A tryptophan sits on a short helical stretch near the end of this target, with phenylalanines and arginines for neighbours. Beside it lie a largely hydrophobic strand and a nonpolar patch bordered by lysines. The target is a bacterial AB hydrolase-1 domain-containing protein, and the binder was an 86-residue minibinder. All structures and binding effects described here were computed, and none was measured in an experiment.

Target sequence: MAHLTRFFSMLVFMILTPCVDAKDNQMTSYTEQNVWQEIQQFLPEKYRLNSTNVPTEEWWDWNGNKLHLDTYRNPHAKIKVILFHGVGTNGRQMSLILGHPLAEKDYETIAVDMPGYGLTQVAATQTIRYEDWVQAGSDLIDAELAKDDRPIVLYGLSAGGMLTYHVASKNKKSKSNRWYDFFRYRV

Starting binder: MKYKFFGMLEIIFVKLPNDEAVVGFPDEEKGEFNIYDTDDPDKPALVIDLKTLELEELYFGELPEELKFAVDAIVEIVKFLAEQEQ

Structure prediction before any mutation:
Amino acid sequence: MAHLTRFFSMLVFMILTPCVDAKDNQMTSYTEQNVWQEIQQFLPEKYRLNSTNVPTEEWWDWNGNKLHLDTYRNPHAKIKVILFHGVGTNGRQMSLILGHPLAEKDYETIAVDMPGYGLTQVAATQTIRYEDWVQAGSDLIDAELAKDDRPIVLYGLSAGGMLTYHVASKNKKSKSNRWYDFFRYRV
Amino acid sequence: MKYKFFGMLEIIFVKLPNDEAVVGFPDEEKGEFNIYDTDDPDKPALVIDLKTLELEELYFGELPEELKFAVDAIVEIVKFLAEQEQ
């Protein structure tokens, strides 16, 4: 959605590029999609990607699907940042606005394409619900914590922020729900 | 409009393997970003003034060390996003 006000030219580009969704979903790599190269000219120079600083593209097997991850892996980083996109966006957009800038400050970032978005394809016969996004986010936290004990920071933009809240709630193992009510105290 | 960037629901959450957590929220009326220990949600542990990017530590030093690393990342995210406004 148009919550990326800071990147007005990127938003204008997406609005003016109609009906690319089906063709983009057939490609296996963001580096093969011209739109991501073309928008670089509209970004501030410090945020521009080139062949030396594009995210690594990984595939994560989850629940019979292959989910695409844009990553800036850094084993020296003290924490890992998982980025959740919102409705109508994808993980590469999260990499452009936050993943890459954080990687320039030596953070490790992981931007997931949720089922049915970006490069994460689902079969036409599958029904994907919001609860499946919440489960995928929770399982991604568990998969990352299985690799090492570093803290995980979740960030979500727009509807991705609400997803962050629900993912964190679902992932809590202790069944304590004090922070589950936290939203009420903050309203 | 320094705070327009945080006018959307943006939630930052930290997860450790031992189920300890902090959560951050903006307070648009005050122009602050507040970081809470999820076990003590009635008061923030750390407040970031979004106009000055100065920090007010209420009980941050009492948090586990691993949470402090994650809070540092939250502070960097908030600073980066706030700097894009001006």

In the starting model, the binder's first strand paired with the target's strand at I152 and L154. Its second and third strands and a nearby loop faced target residues R178 to R186, while its helix lay across the target's Y47, L102 and Y107. Every substitution below was made in the binder.

## Round 1: K15N, D39G

K15, in the first strand, rested against the target's I141 and made a backbone hydrogen bond with I152. The backbone of loop residue D39 bonded to the target's R178.

The variant was predicted to bind far worse than the start. It yielded no reliable model of the complex, so contacts cannot explain the loss, although asparagine generally suits strands poorly and glycine loosens loops.

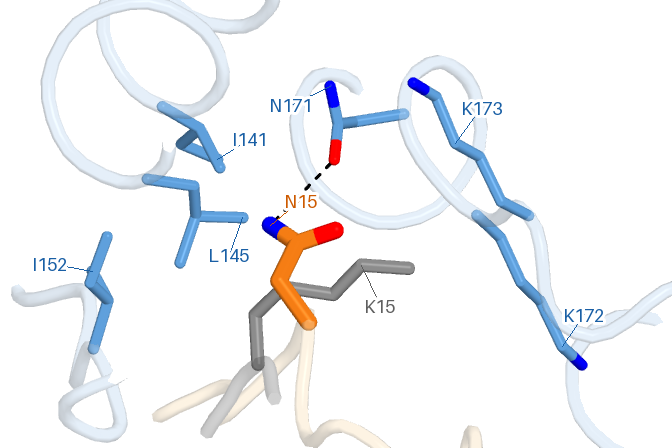
K15N near target I141, I152 and K172, with the old side chain gray, the new one orange and target residues blue. These views use one predicted model apiece and draw its polar contacts as dashes; a bond that most other predictions lack is treated as absent in the text.

## Round 2: V14S, E76M, E85Q

V14 only grazed the target's strand. On the helix, E76 formed a salt bridge with target K105 and touched Y107, while E85 met target R6.

Together these were predicted to weaken binding greatly. The binder shifted, with S14 and Q85 making only glancing contact. M76 reached the target's L102, K105 and Y107 but could not form the salt bridge. That loss, or serine's weaker preference for strands, may have contributed.

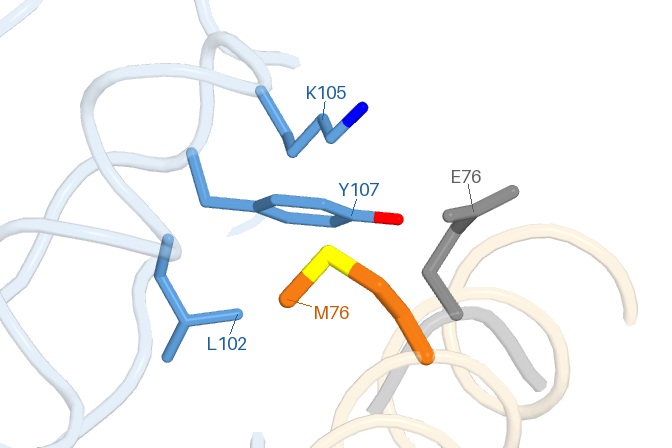
E76M beside target L102, K105 and Y107.

## Round 3: D39P, E76Q, E85L

These substitutions replaced the acidic residues that met the target's R178, K105 and R6, respectively.

Predicted binding was again far worse. P39 nestled against target R178, W179 and F182 but lost the backbone hydrogen bond. Q76 kept only target Y107, and L85 had no lasting partner. Removing negative charge opposite basic residues is a plausible cause, though no single substitution can be blamed.

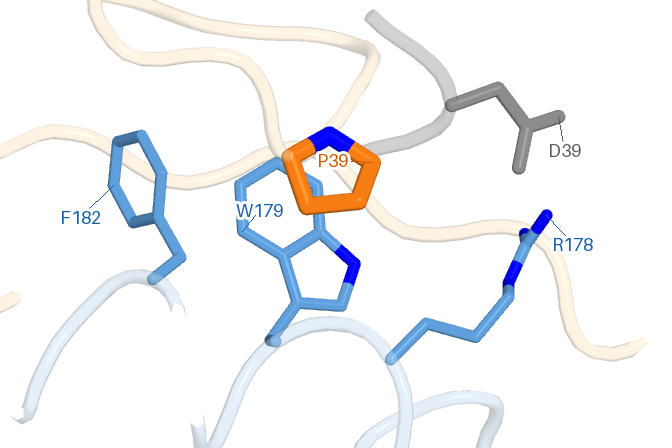
D39P near target R178, W179 and F182, with the old binder laid onto the new pose.

## Round 4: F13L, V14T, F25S

F13 bonded to the backbone of target L154, with its ring against L154, A168 and W179. V14 was peripheral, and F25, in the second strand, lay against the target's F182, F183 and R186.

This design was predicted to bind worse. As the binder moved, L13 lost the backbone bond and ended up by target P151, T14 brushed L145, and S25 scarcely reached R186. Disturbed strand pairing and lost nonpolar cover could both have mattered.

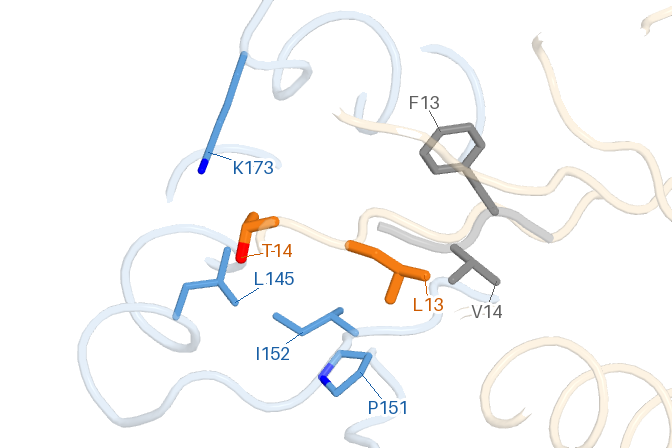
F13L and V14T near target L145, P151 and I152, with the old binder laid onto the new pose.

## Round 5: K15N, F25M

K15, which contacted the target's I141 and I152, again became asparagine. F25, facing target F182, F183 and R186, became methionine.

The pair was predicted to weaken binding. M25 kept those partners, but N15 lost both of its own in a displaced complex. This points tentatively to the asparagine, a short polar residue ill suited to a hydrophobic strand edge.

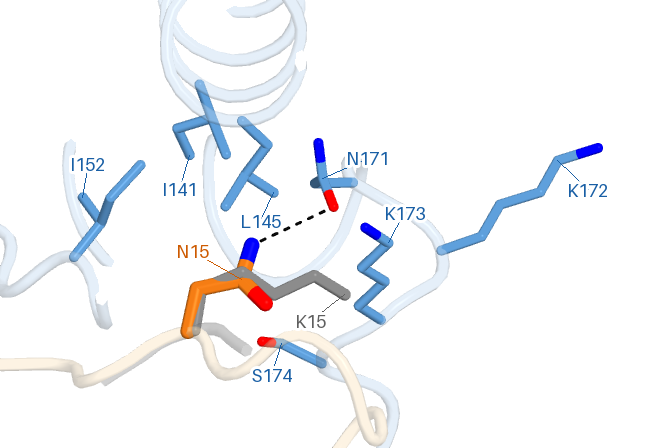
K15N with target I141, L145, I152 and K173.

## Round 6: F13L, I77K, E85R

F13 lay against the target's L154, A168 and W179. On the helix, I77 sat against target L102 and Y155, and E85 against R6.

The prediction was for far worse binding, and the binder could not be placed with any certainty. Chemistry offers only guesses: K77 would bring charge into a nonpolar patch, and R85 would face another arginine.

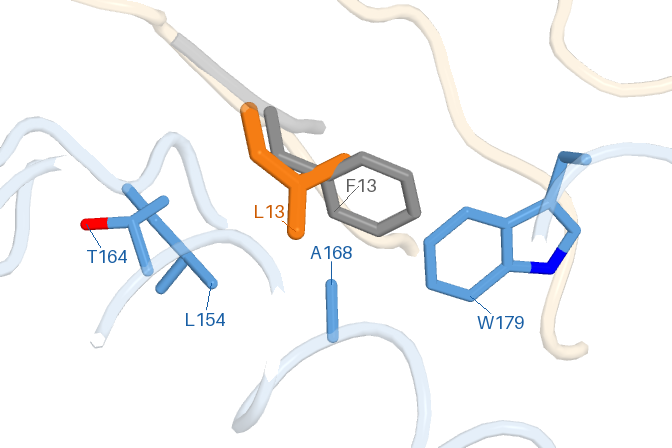
F13L near target L154, A168 and W179, with the variant laid onto the earlier design's pose.

## Round 7: F5Y, L16K

Loop residue F5 had no consistent contact with the target, whereas L16, in the first strand, leaned on target P151.

Binding was predicted to weaken. Y5 found the target's F7, M14 and L157, but K16 lost its hold, and the repositioned binder gave up E10's hydrogen bond to target Y155. The new aromatic contacts apparently did not make up for the losses along the strand.

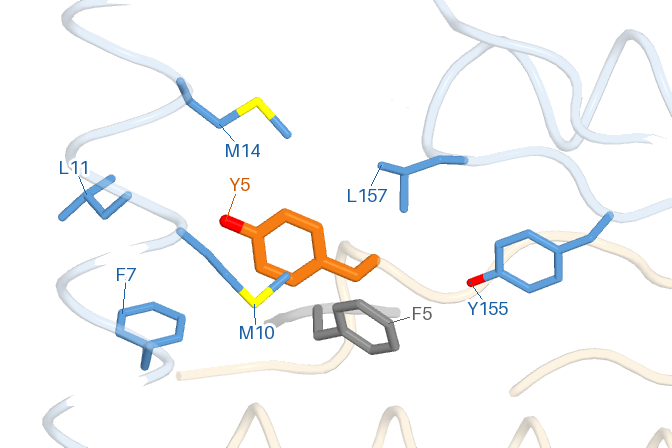
F5Y among target F7, M14 and L157, with the old binder laid onto the new pose.

## Round 8: D39T, E66R

D39 made its backbone bond to target R178, and E66, on the helix, lightly touched target P151.

The variant was predicted to bind worse. The binder settled differently, leaving T39 just within reach of target R178 and R66 without a regular partner. Both changes made the binder less negative, which may be unhelpful against a site rich in lysine and arginine.

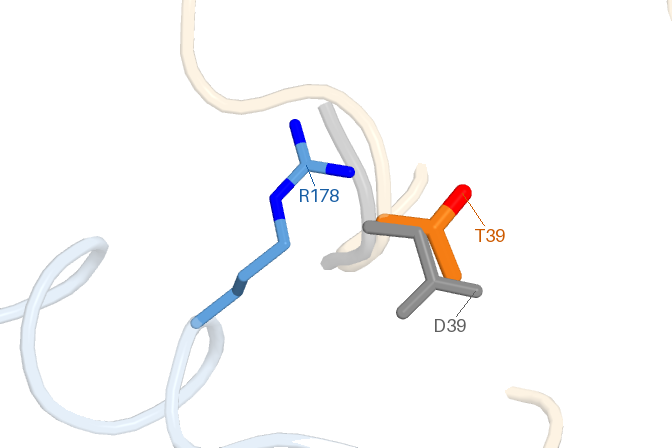
D39T beside target R178.

## Round 9: V14P, A70V

V14 in the first strand and A70 on the helix both sat at the fringe of the target's P151 and V153.

These substitutions were predicted to weaken binding. V70 gained firmer contact with target P151, but P14 lost touch, the binder moved, and its E10 and I12 left target Y155. Proline lacks a backbone NH and may have distorted the pairing strand. The starting design remained the running best.

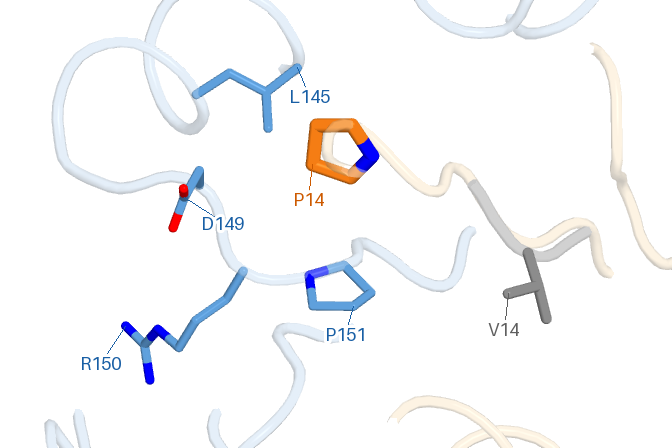
V14P near target L145, D149 and P151, with the old binder laid onto the new pose.

## Round 10: K15V, Q84Y

K15 touched target I141 and paired with I152. Near the end of the helix, Q84 lay against target Y47 and hydrogen-bonded to it.

This design was predicted to bind better and became the running best. In an adjusted pose, V15 kept the lysine's contacts and added target L154. Y84 met the target's P44, Y47 and I97, bonding to the backbone of I97. Valine favors strands and tyrosine offers a broad ring to a nonpolar surface, so either could have helped.

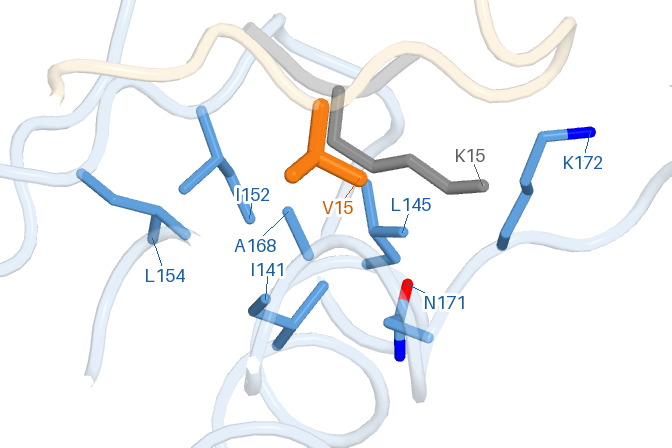
K15V among target I141, I152, L154 and A168.

## Round 11: F13V, P17K

In the running best, F13 bonded to target L154 and also touched Y165, A168, W179 and F183. P17, in the following loop, rested on target D149.

The pair was predicted to strengthen binding, and both were carried forward. K17 formed a salt bridge with target D149. V13 kept the backbone bond and fitted against target L154, T164 and A168, while the binder's V23 reached W179. Valine's preference for strands may explain why it held the pairing where leucine had not, though the salt bridge could equally account for the gain.

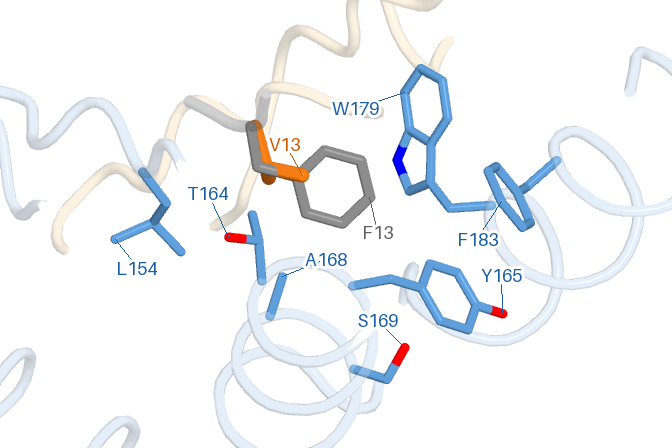
F13V with target L154, T164, A168 and W179.

## Round 12: A70Y, Q86E

A70 only skimmed the target's I79, P151 and V153, and the terminal Q86 skimmed target A2 and R6.

The result was predicted to bind far worse than the running best. Y70 pressed against target I79 and P151, while E86 held no stable contact. The binder's E66 lost target P151, and Y84 lost I97. The large ring may have crowded the helix, but the contacts do not clearly explain so large a drop.

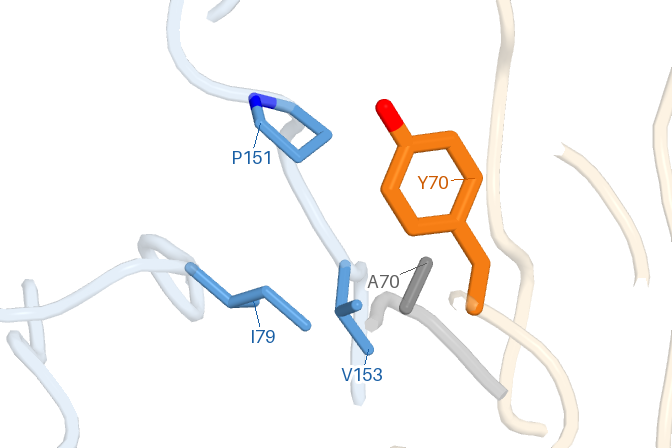
A70Y against target I79, P151 and V153.

## Round 13: V15Y, V23M

V15 sat against the target's I141, L154 and K172 and paired with I152. V23, in the second strand, touched target W179.

Predicted binding weakened. M23 added target F182, but Y15 lost the backbone bond and made only faint contact with the target's strand. Tyrosine was probably too bulky for the space that valine filled.

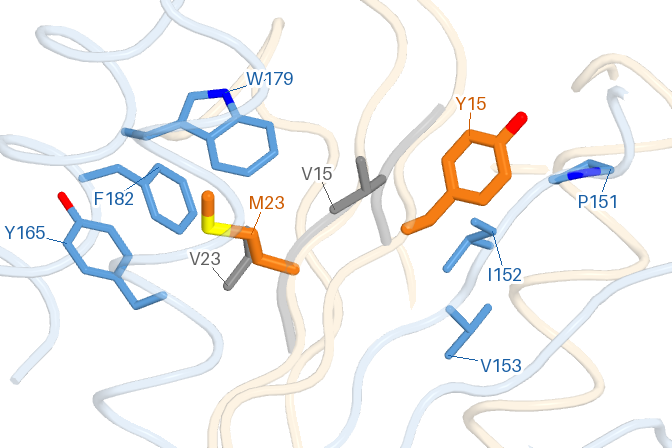
V15Y and V23M near target I152, W179 and F182, with the old binder laid onto the new pose.

## Round 14: E20I, D72I, Y84F

E20, in the second strand, was marginally in contact with target K172, as D72 on the helix was with target Y107. Y84 lay against the target's Y47 and I97.

The design was predicted to bind better, and all three substitutions entered the running best. I20 tucked against target A168, K172 and W179, F84 added target F8, and I72 stayed peripheral. The binder's N18 also gained hydrogen bonds to target D142, N171 and K173. Fuller nonpolar packing and a better anchored loop are likely reasons, though their shares are unknown.

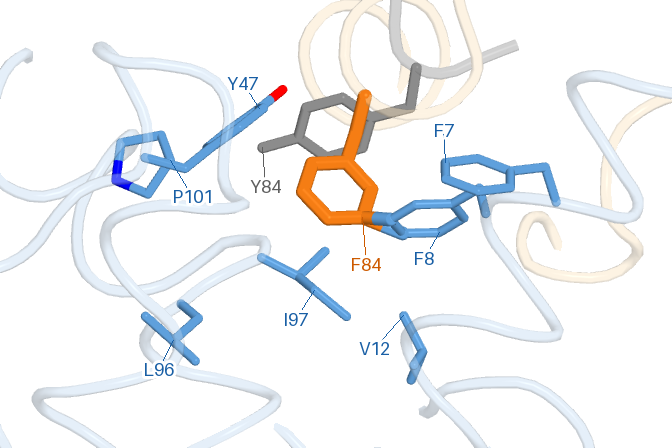
Y84F among target F8, Y47 and I97.

## Round 15: F6M, E10Y

Both positions lie in the loop before the first strand. F6 brushed target R6, and E10 touched target G161.

Predicted binding was essentially unchanged, and neither substitution was kept. Y10 added target M162, M6 had no persistent partner, and K17's salt bridge to target D149 disappeared. Gains and losses may have cancelled.

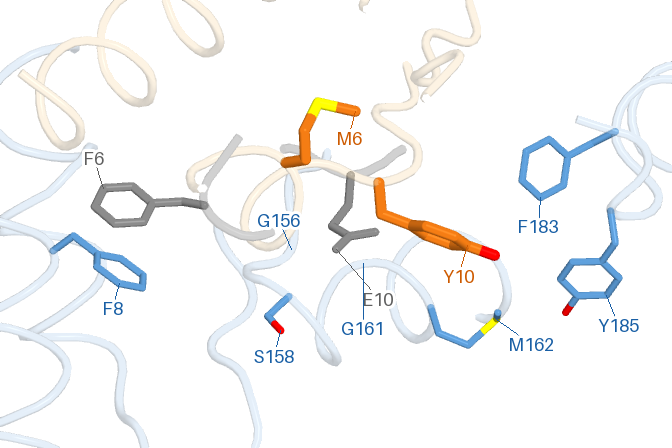
E10Y and F6M near target F8, G161 and M162.

## Round 16: V15T, I20L, E76D

V15 contacted the target's I141, I152 and L154, and I20 met target A168, K172 and W179. E76 held its salt bridge with target K105.

The variant was predicted to bind about as well as the running best, which stayed in place. T15 preserved the bond to target I152 and touched A168, while L20 moved to target Y165. D76 traded the salt bridge for a hydrogen bond to target Y107. Threonine shares valine's branched shape, which may explain why the pairing survived here but not with asparagine or tyrosine.

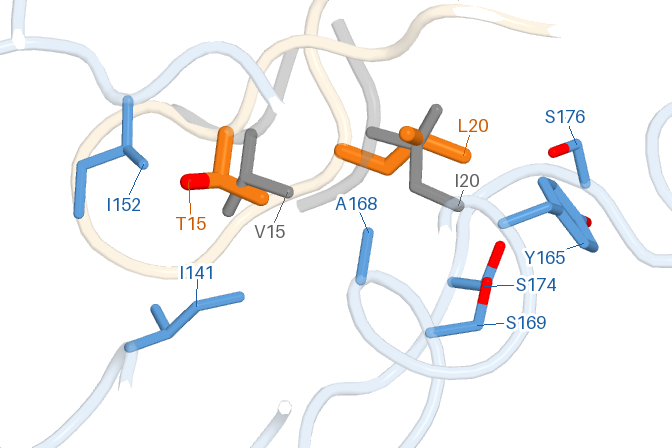
V15T and I20L near target I152, Y165 and A168.

## Round 17: Y36E, L81F

Y36, in the third strand, lay against the target's F182 and R186. L81, on the helix, touched target L98 and Y155.

These substitutions were predicted to weaken binding. E36 formed a salt bridge with target R186 but lost F182. F81 reached target I97, which the binder's F84 lost. The charge pair may have been a poor exchange for aromatic packing, and the two phenylalanines may have competed for space.

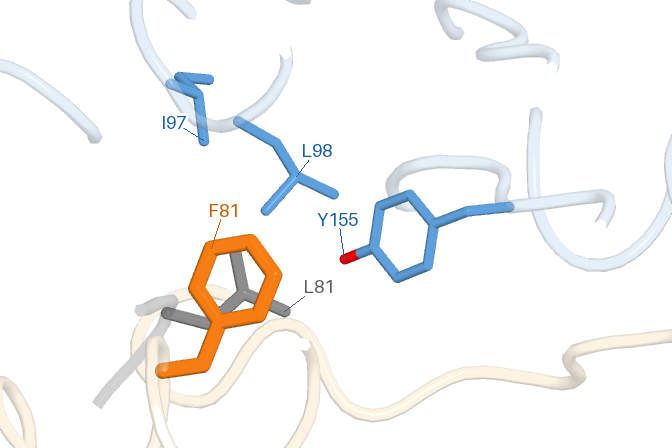
L81F beside target I97, L98 and Y155.

## What this target wants from a binder

The best design overall came from round 14, carrying F13V, K15V, P17K, E20I, D72I and Q84F relative to the start. It was predicted to bind far better than the starting binder, with a confidently modelled interface.

Final binder: MKYKFFGMLEIIVVVLKNDIAVVGFPDEEKGEFNIYDTDDPDKPALVIDLKTLELEELYFGELPEELKFAVIAIVEIVKFLAEFEQ

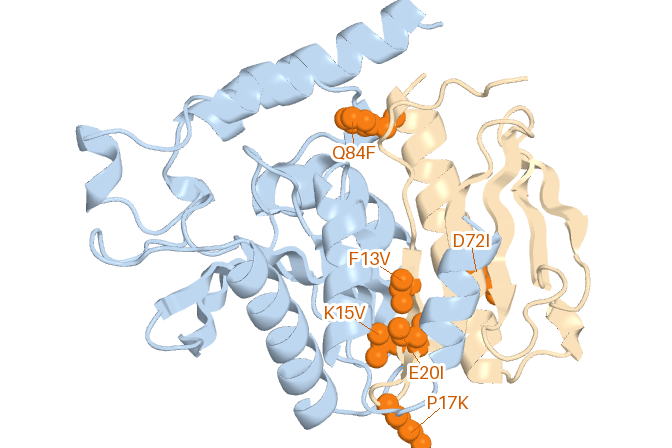
The final complex, with the target pale blue, the binder pale orange and side chains that differ from the start as orange spheres.

Because substitutions always came in groups, the advice for each position is an inference. The predictions most clearly favor an intact strand pairing, with compact, beta-branched residues at binder positions 13 and 15 opposite the target's L154 and I152. Just beyond, they favor a lysine at 17 for target D149, a hydrogen-bonding asparagine at 18, and an aliphatic residue at 20 near target A168 and W179.

On either side of that strand, the predictions favor nonpolar cover. Binder aromatics at 25 and 36 suit the target's F182 and R186. On the helix, aliphatic residues at 77 and 81 suit target L98 and Y155, an aromatic at 84 suits Y47 and I97, and an acid at 76 suits K105 and Y107.

The choices to avoid are those that accompanied weaker predicted binding: asparagine or tyrosine at binder position 15, leucine at 13, proline at 14, charge at 16 or 77, bulk at 70, and polar replacements for the aromatics at 25 and 36.